Engineer: Which surface of this Enterobacterales tail fiber assembly protein does the minibinder cover?

Target: MKEEEISHELELDLEQEEHELRYFIITNESNYVDAMLVAFTQDDADKCIERALVELSRDVFESIGQDSQYIDSKVVQGPPRSVPLTPGTVKAIISSKMADASVKIQTLQDIADFDEATDKEKTALIDWRKYRIALSRIDIKTAPDIDWPEVPENT

Starting binder: MERLSIEELLEVLREFLEEYLEKPSDIFPELEGDESVKVEVDDGYVTIIYRRRRRGKSRNRNDKKGFIIVFVPPAMVEIIRQLLRAISQ

Predicted starting complex, target first:
Amino acid sequence: MKEEEISHELELDLEQEEHELRYFIITNESNYVDAMLVAFTQDDADKCIERALVELSRDVFESIGQDSQYIDSKVVQGPPRSVPLTPGTVKAIISSKMADASVKIQTLQDIADFDEATDKEKTALIDWRKYRIALSRIDIKTAPDIDWPEVPENT
Amino acid sequence: MERLSIEELLEVLREFLEEYLEKPSDIFPELEGDESVKVEVDDGYVTIIYRRRRRGKSRNRNDKKGFIIVFVPPAMVEIIRQLLRAISQ
Repeated sequence: MKEEEISHELELDLEQEEHELRYFIITNESNYVDAMLVAFTQDDADKCIERALVELSRDVFESIGQDSQYIDSKVVQGPPRSVPLTPGTVKAIISSKMADASVKIQTLQDIADFDEATDKEKTALIDWRKYRIALSRIDIKTAPDIDWPEVPENT
Repeated sequence: MERLSIEELLEVLREFLEEYLEKPSDIFPELEGDESVKVEVDDGYVTIIYRRRRRGKSRNRNDKKGFIIVFVPPAMVEIIRQLLRAISQ
């Protein structure tokens, strides 16, 4: 048996050990999975173990989605999770609502600019502008107790 | 404008994620100083990929050390993209 062939087999075995992946998760207080972690080295896996993170098999790890929960040492499909109303989340929701309102306003304004707006469309333009102003005045620091303005017509 | 260090990038991202995760966590690994970090944003999650790279070395493989997938509300995705653009050139 050649020494070179033995050395290659040993290098391959060592390389496989270095590339063995380990899979970890972090859960929140409602048991939903907030983060999934893959460790490519033993050093990084050791850090996850030292932090007492939950370790999973690859098959279970790959099944995790946005609404997965870790309950009784099992990953299960949970109900659609609610988004906590933190100031950061409220700011994002306001930005999205502002963008939607601006699109509505621009469309209605274009119609009015061509002298084609009906009385209903003129009223809708006023209502959407009032709505956008109300959004701009929301104090995100009052989260989670936000007083959302009523959305004009359902469209 | 100077490029942020990897530690500064991860600290900014951690501070942002703590604003809306119920359980703030130290989800990022301790870095040894020879890593490169890539952040990718998708619908509903952020992926953080870190690799070991040697300075001035012509080894062709990027040795992955790990990656982290953080679930975020879809409404936050655009804000995260804006944050990442602001801290890059």

Analyst: An exposed strand, Asp34 to Ala39, and the loops and helices around it. The binder's third strand pairs with it through backbone hydrogen bonds. All structures and binding outcomes here are predictions from modeling, not measurements.

Engineer: Each candidate mutates the reference, the best binder so far. What about leucine in place of Phe67, isoleucine in place of Val70 and serine in place of Pro73?

Analyst: That is predicted to impair binding. The binder shifts: position 67 loses its backbone bond to target Val38, and Ile70 takes over Ile69's bond to target Met36. The strand pairing seems to slip.

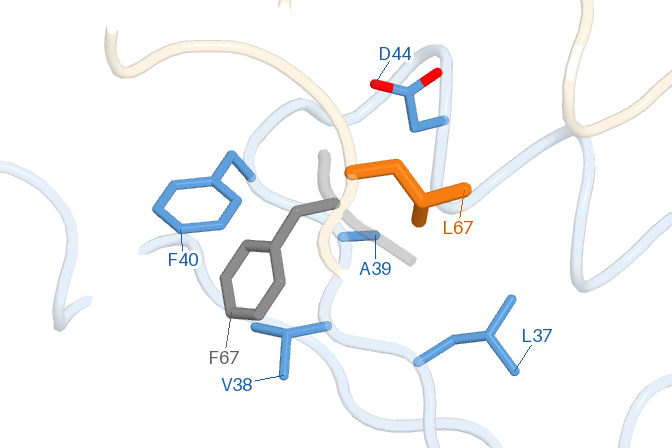
Leucine (orange) in place of Phe67 (gray), with target Leu37 to Phe40 in blue. These views use one predicted model apiece and draw its polar contacts as dashes; the text follows the consensus of the predictions, so the two can differ.

Engineer: Aspartate in place of Glu22, in a loop?

Analyst: It is computed to be highly unfavorable, with no reliable placement of the binder. Glu22 rests against target Asn28, and aspartate, one carbon shorter, may not reach.

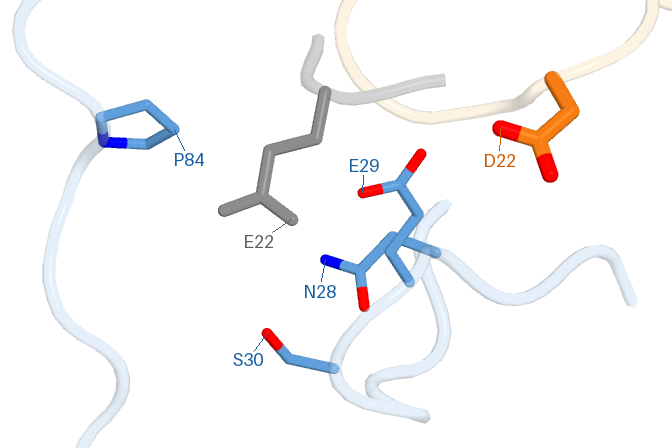
Aspartate in place of Glu22, overlaid on the reference pose near target Asn28 and Glu29.

Engineer: Aspartate in place of Glu30, with leucine in place of both Gly66 and Phe67?

Analyst: This scores above the reference in the model and replaces it. Leu66 adds a side chain against target Ala39, plausibly burying more surface, while Leu67 keeps phenylalanine's contacts. Asp30 has no steady partner, but binder Glu32 and Lys65 gain salt bridges to target Lys47 and Asp44. No single mutation can be credited.

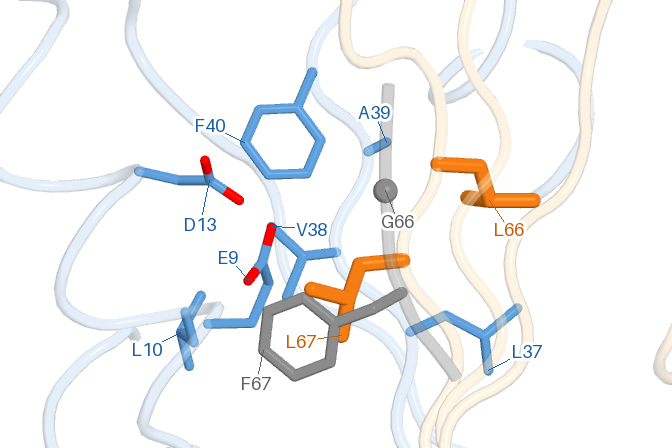
Leucine in place of Gly66 and Phe67, beside target Leu37 to Phe40.

Engineer: Isoleucine in place of that new Leu67?

Analyst: It is predicted to improve binding, and carries forward. It keeps the backbone bond to target Val38 and the contact with Phe40, though it no longer packs against Val38. Contacts don't explain the gain; perhaps isoleucine's branching near the backbone steadies the strand.

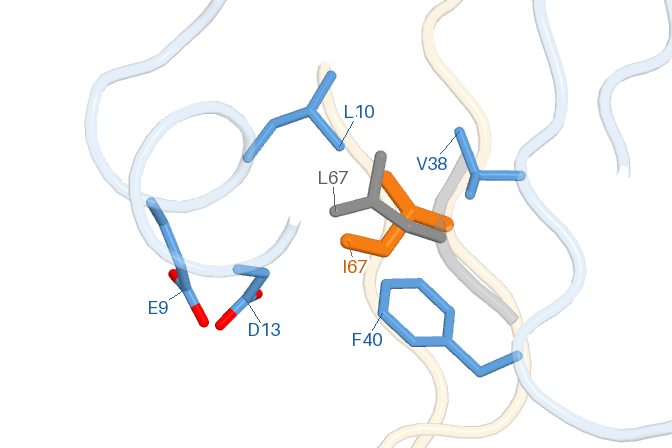
Isoleucine in place of Leu67, near target Val38 and Phe40.

Engineer: Valine in place of Lys65?

Analyst: Predicted binding is essentially unchanged, so lysine stays. The side chain moves from target Asp44 to Thr41, and binder Arg52 pairs with Asp44. The backbone bond to target Phe40 survives and may matter more.

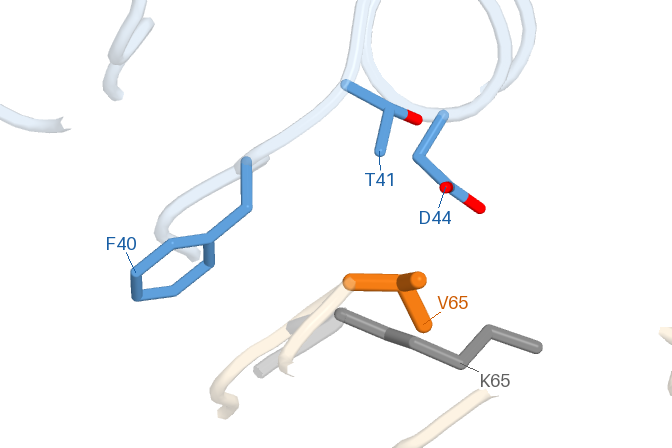
Valine in place of Lys65, with target Phe40, Thr41 and Asp44.

Engineer: Valine in place of Ile27, methionine in place of Tyr45, leucine in place of Phe71 and asparagine in place of Val72?

Analyst: The prediction falls far below the reference, and no dependable pose emerges. Phe71 normally nestles among target Val33, Met36 and Ile64 to Gln66, while Ile27 meets target Ile26. Shrinking both could loosen the fit, though the other mutations may contribute.

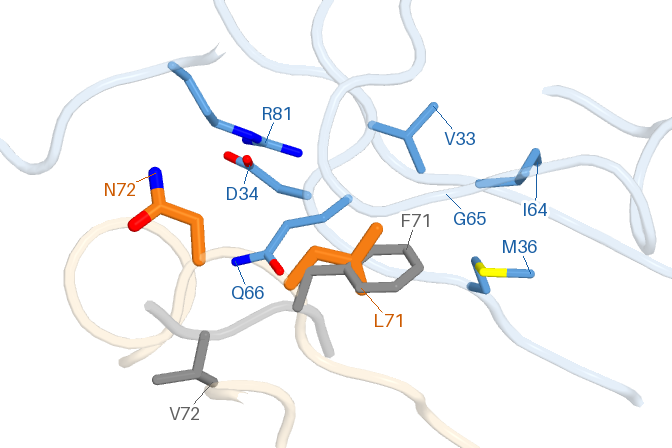
Leucine in place of Phe71 and asparagine in place of Val72, near target Val33, Met36 and Gln66.

Engineer: Valine in place of Tyr20, on the first helix?

Analyst: The model puts it level with the reference, which stands. Tyrosine lies against target Val83 and Pro84; valine meets Gly88 and Thr89 instead, apparently an even trade.

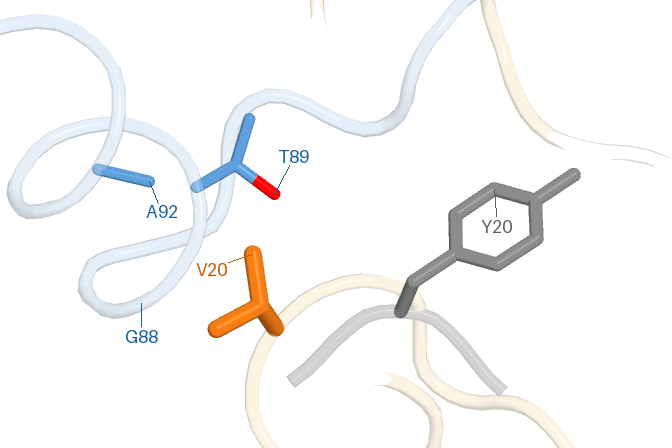
Valine in place of Tyr20, the old binder overlaid on the new pose, with target Gly88 and Thr89.

Engineer: Leucine in place of both Phe16 and Met76, valine in place of Lys23 and arginine in place of Tyr45?

Analyst: Together they are computed to be favorable, giving a new reference. The new side chains only graze the target, Val23 near its Ile26 and Ala35. But the binder shifts: Tyr20 hydrogen-bonds to the backbone of target Val83, and Asp26 forms a salt bridge with target Arg51. The benefit may be indirect.

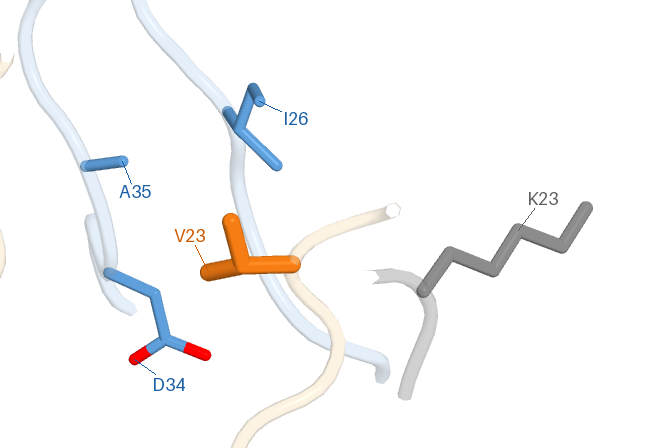
Valine in place of Lys23, the old binder overlaid on the new pose, with target Ile26, Asp34 and Ala35.

Engineer: Leucine in place of Arg61?

Analyst: It makes no real predicted difference and is left out. Neither residue steadily touches the target. Binder Tyr20 loses its hydrogen bond, so that bond looks dispensable.

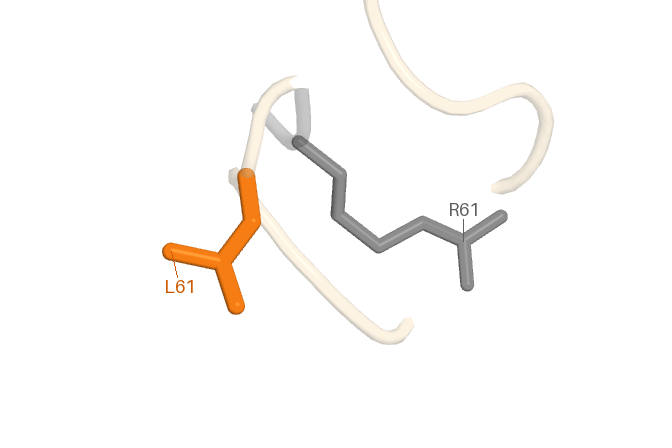
Leucine in place of Arg61, the old binder overlaid on the new pose, with no target residue nearby.

Engineer: Isoleucine in place of Glu78, on the second helix?

Analyst: Computed binding holds steady, and the reference stays. Glutamate has no stable contact, and isoleucine merely brushes target Ile93 and Ser96, probably burying too little to help.

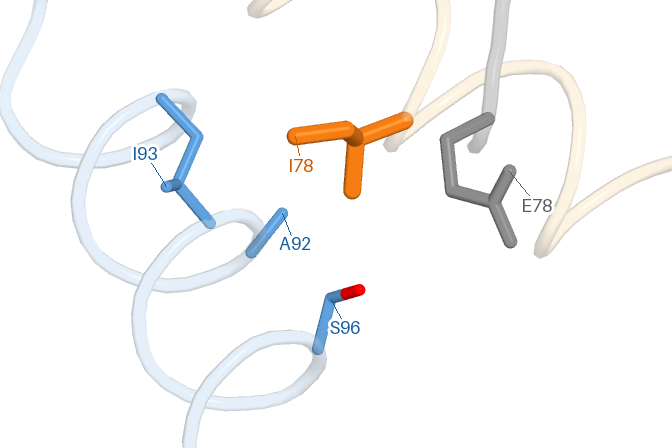
Isoleucine in place of Glu78, facing target Ala92, Ile93 and Ser96.

Engineer: That same mutation, plus leucine in place of Lys64 and lysine in place of Ala86?

Analyst: The set is predicted to be neutral and isn't kept. Leu64 leans on target Phe40 as lysine does, Ile78 skims target Ser96, and position 86 still has no partner.

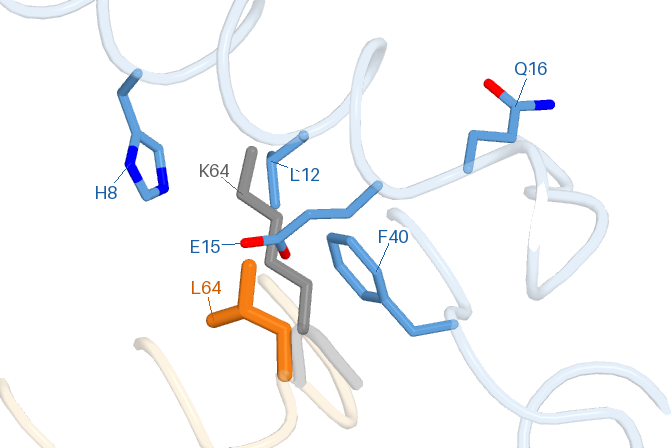
Leucine in place of Lys64, near target Leu12, Gln16 and Phe40.

Engineer: Arginine in place of Tyr20, phenylalanine in place of Leu66, methionine in place of Pro73 and lysine in place of Ile79?

Analyst: These are predicted to impair binding severely. Phe66 and Met73 touch more of the target, but the binder moves and Lys65 loses its backbone bond to target Phe40. Arg20 largely leaves the target's Val83 loop, and Lys79 loses target Ile93. Bulk at 66 or charge on these nonpolar contacts could be responsible.

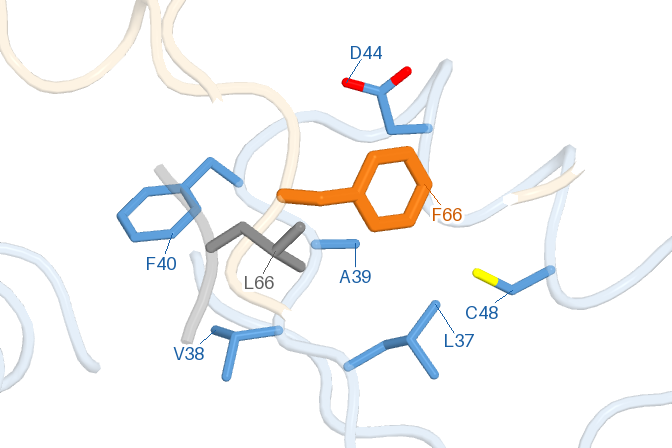
Phenylalanine in place of Leu66, among target Leu37, Ala39, Asp44 and Cys48.

Engineer: Leucine in place of Lys64, alone?

Analyst: It ties with the reference in the prediction, so lysine remains. Both touch target Phe40, suggesting that lysine's carbon chain supplies what the ring needs.

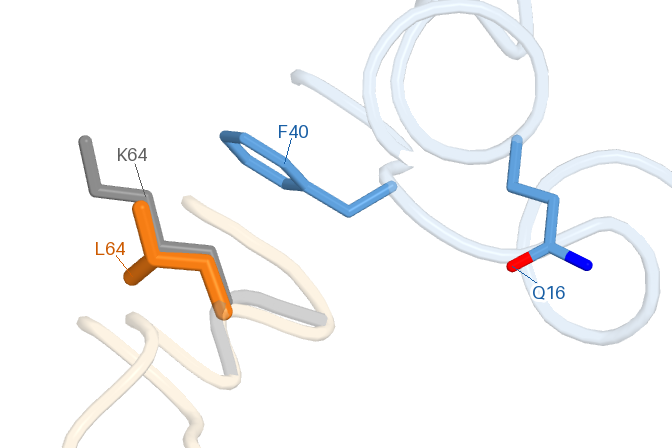
Leucine in place of Lys64, with target Gln16 and Phe40.

Engineer: Asparagine in place of Leu76?

Analyst: That is computed to be unfavorable. Both only skim target Thr89, but binder Tyr20 loosens and Glu22 leaves target Asn28. Asparagine is polar and a poor helix former, so it may unsettle the binder itself.

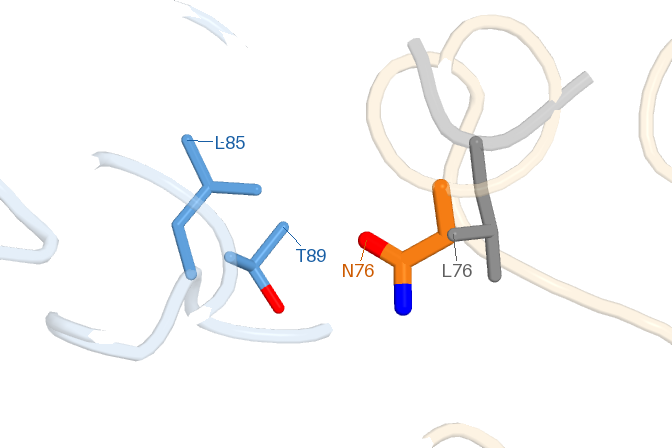
Asparagine in place of Leu76, near target Leu85 and Thr89.

Engineer: Aspartate in place of Glu22, methionine in place of Arg45, asparagine in place of Leu66 and isoleucine in place of Pro73?

Analyst: The candidate scores far below the reference, without a credible modeled pose. In the reference, Glu22 hydrogen-bonds to the backbone of target Glu29, Leu66 touches target Asp44 and Pro73 meets target Val83. Asp22 alone was damaging earlier and might suffice here.

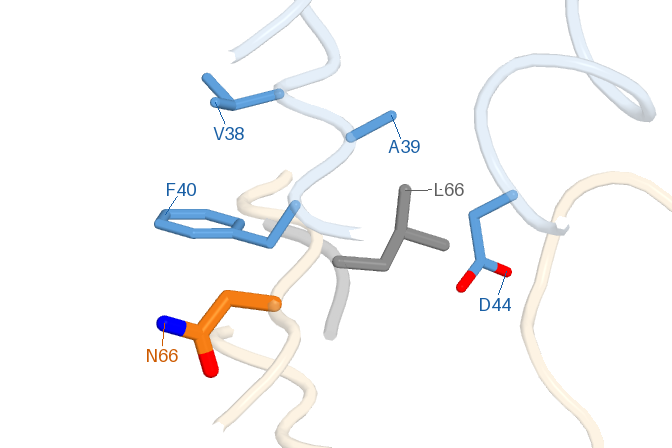
Asparagine in place of Leu66, overlaid on the reference pose near target Ala39 and Asp44.

Engineer: Methionine in place of Lys64?

Analyst: Expected binding is about the same, and the reference holds. Methionine is another flexible chain against target Phe40, so positive charge seems unnecessary here.

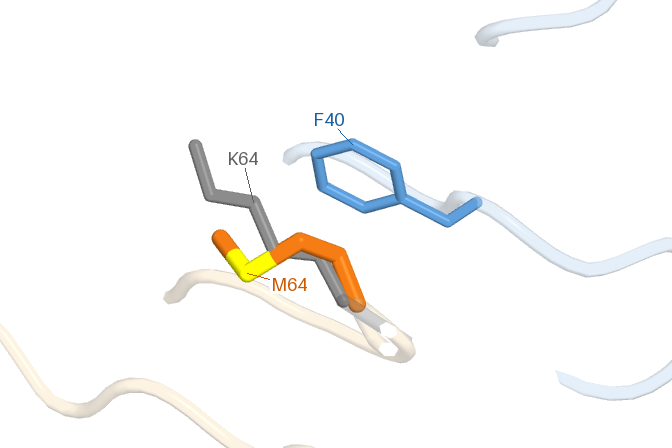
Methionine in place of Lys64, the old binder overlaid on the new pose, beside target Phe40.

Engineer: Leucine in place of Tyr20, tyrosine in place of Arg45 and aspartate in place of Lys64?

Analyst: The combination is predicted to impair binding. Leu20 moves from the target's Val83 loop to Gly88 and Thr89, and Tyr45 meets target Ile6. Asp64 still touches target Phe40, but Lys65 loses its salt bridge and Glu22 leaves target Asn28. Added negative charge may suit this acidic target poorly, though that isn't isolated.

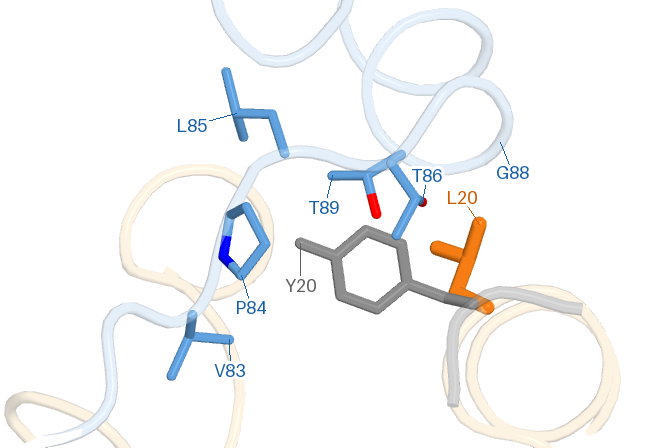
Leucine in place of Tyr20, with target Val83 to Thr86, Gly88 and Thr89.

Engineer: Methionine in place of both Lys65 and Gln82, lysine in place of Leu66 and tryptophan in place of Phe71?

Analyst: This is computed to be strongly unfavorable. The binder shifts, Met65 loses its bonds to target Phe40 and Asp44, and Lys66 makes only glancing contact. Trp71 loses target Val33 and Ile64, perhaps being too large. Met82 settles against target Ser96, apparently without compensating.

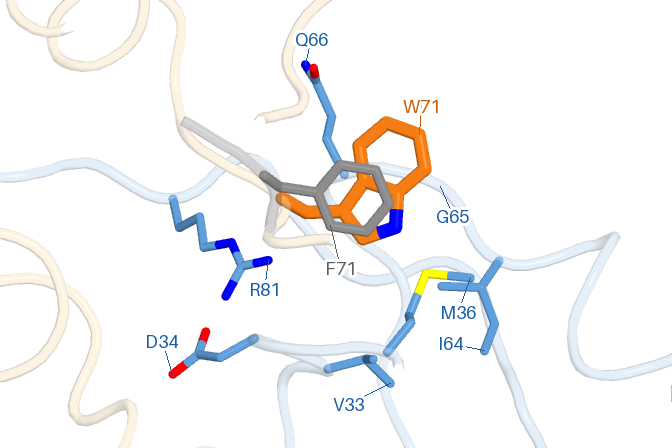
Tryptophan in place of Phe71, among target Val33, Met36 and Ile64 to Gln66.

Engineer: Which design comes out best overall?

Analyst: The standing reference, carrying Leu16, Val23, Asp30, Arg45, Leu66, Ile67 and Leu76. It is predicted to bind far better than the start, with a confidently modeled interface.

Final binder: MERLSIEELLEVLRELLEEYLEVPSDIFPDLEGDESVKVEVDDGRVTIIYRRRRRGKSRNRNDKKLIIIVFVPPALVEIIRQLLRAISQ

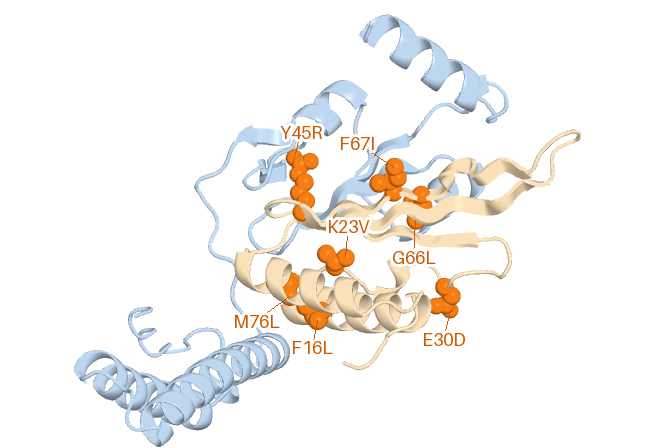
The final complex, target pale blue and binder pale orange, with mutated side chains as orange spheres.

Engineer: What does this target want from a binder?

Analyst: The predictions favor an undisturbed strand pairing, with binder positions 65, 67, 69 and 71 bonded to the backbones of target Phe40, Val38, Met36 and Asp34. Along it, they favor isoleucine at 67 and, on evidence from combined mutations, leucine at 66 and phenylalanine at 71. Around it, they favor glutamate at 22 by target Asn28, leucine over asparagine at 76, and, less certainly, Asp26 by target Arg51 and nonpolar Ile79 by target Ile93. Positions 61 and 78 tolerate nonpolar substitutes, as do 64 and 65, with no predicted gain.

They argue against shortening Glu22 and against combinations that disrupt the pairing. More tentatively, avoid resizing Phe71 or putting charge at 20, 66 or 79.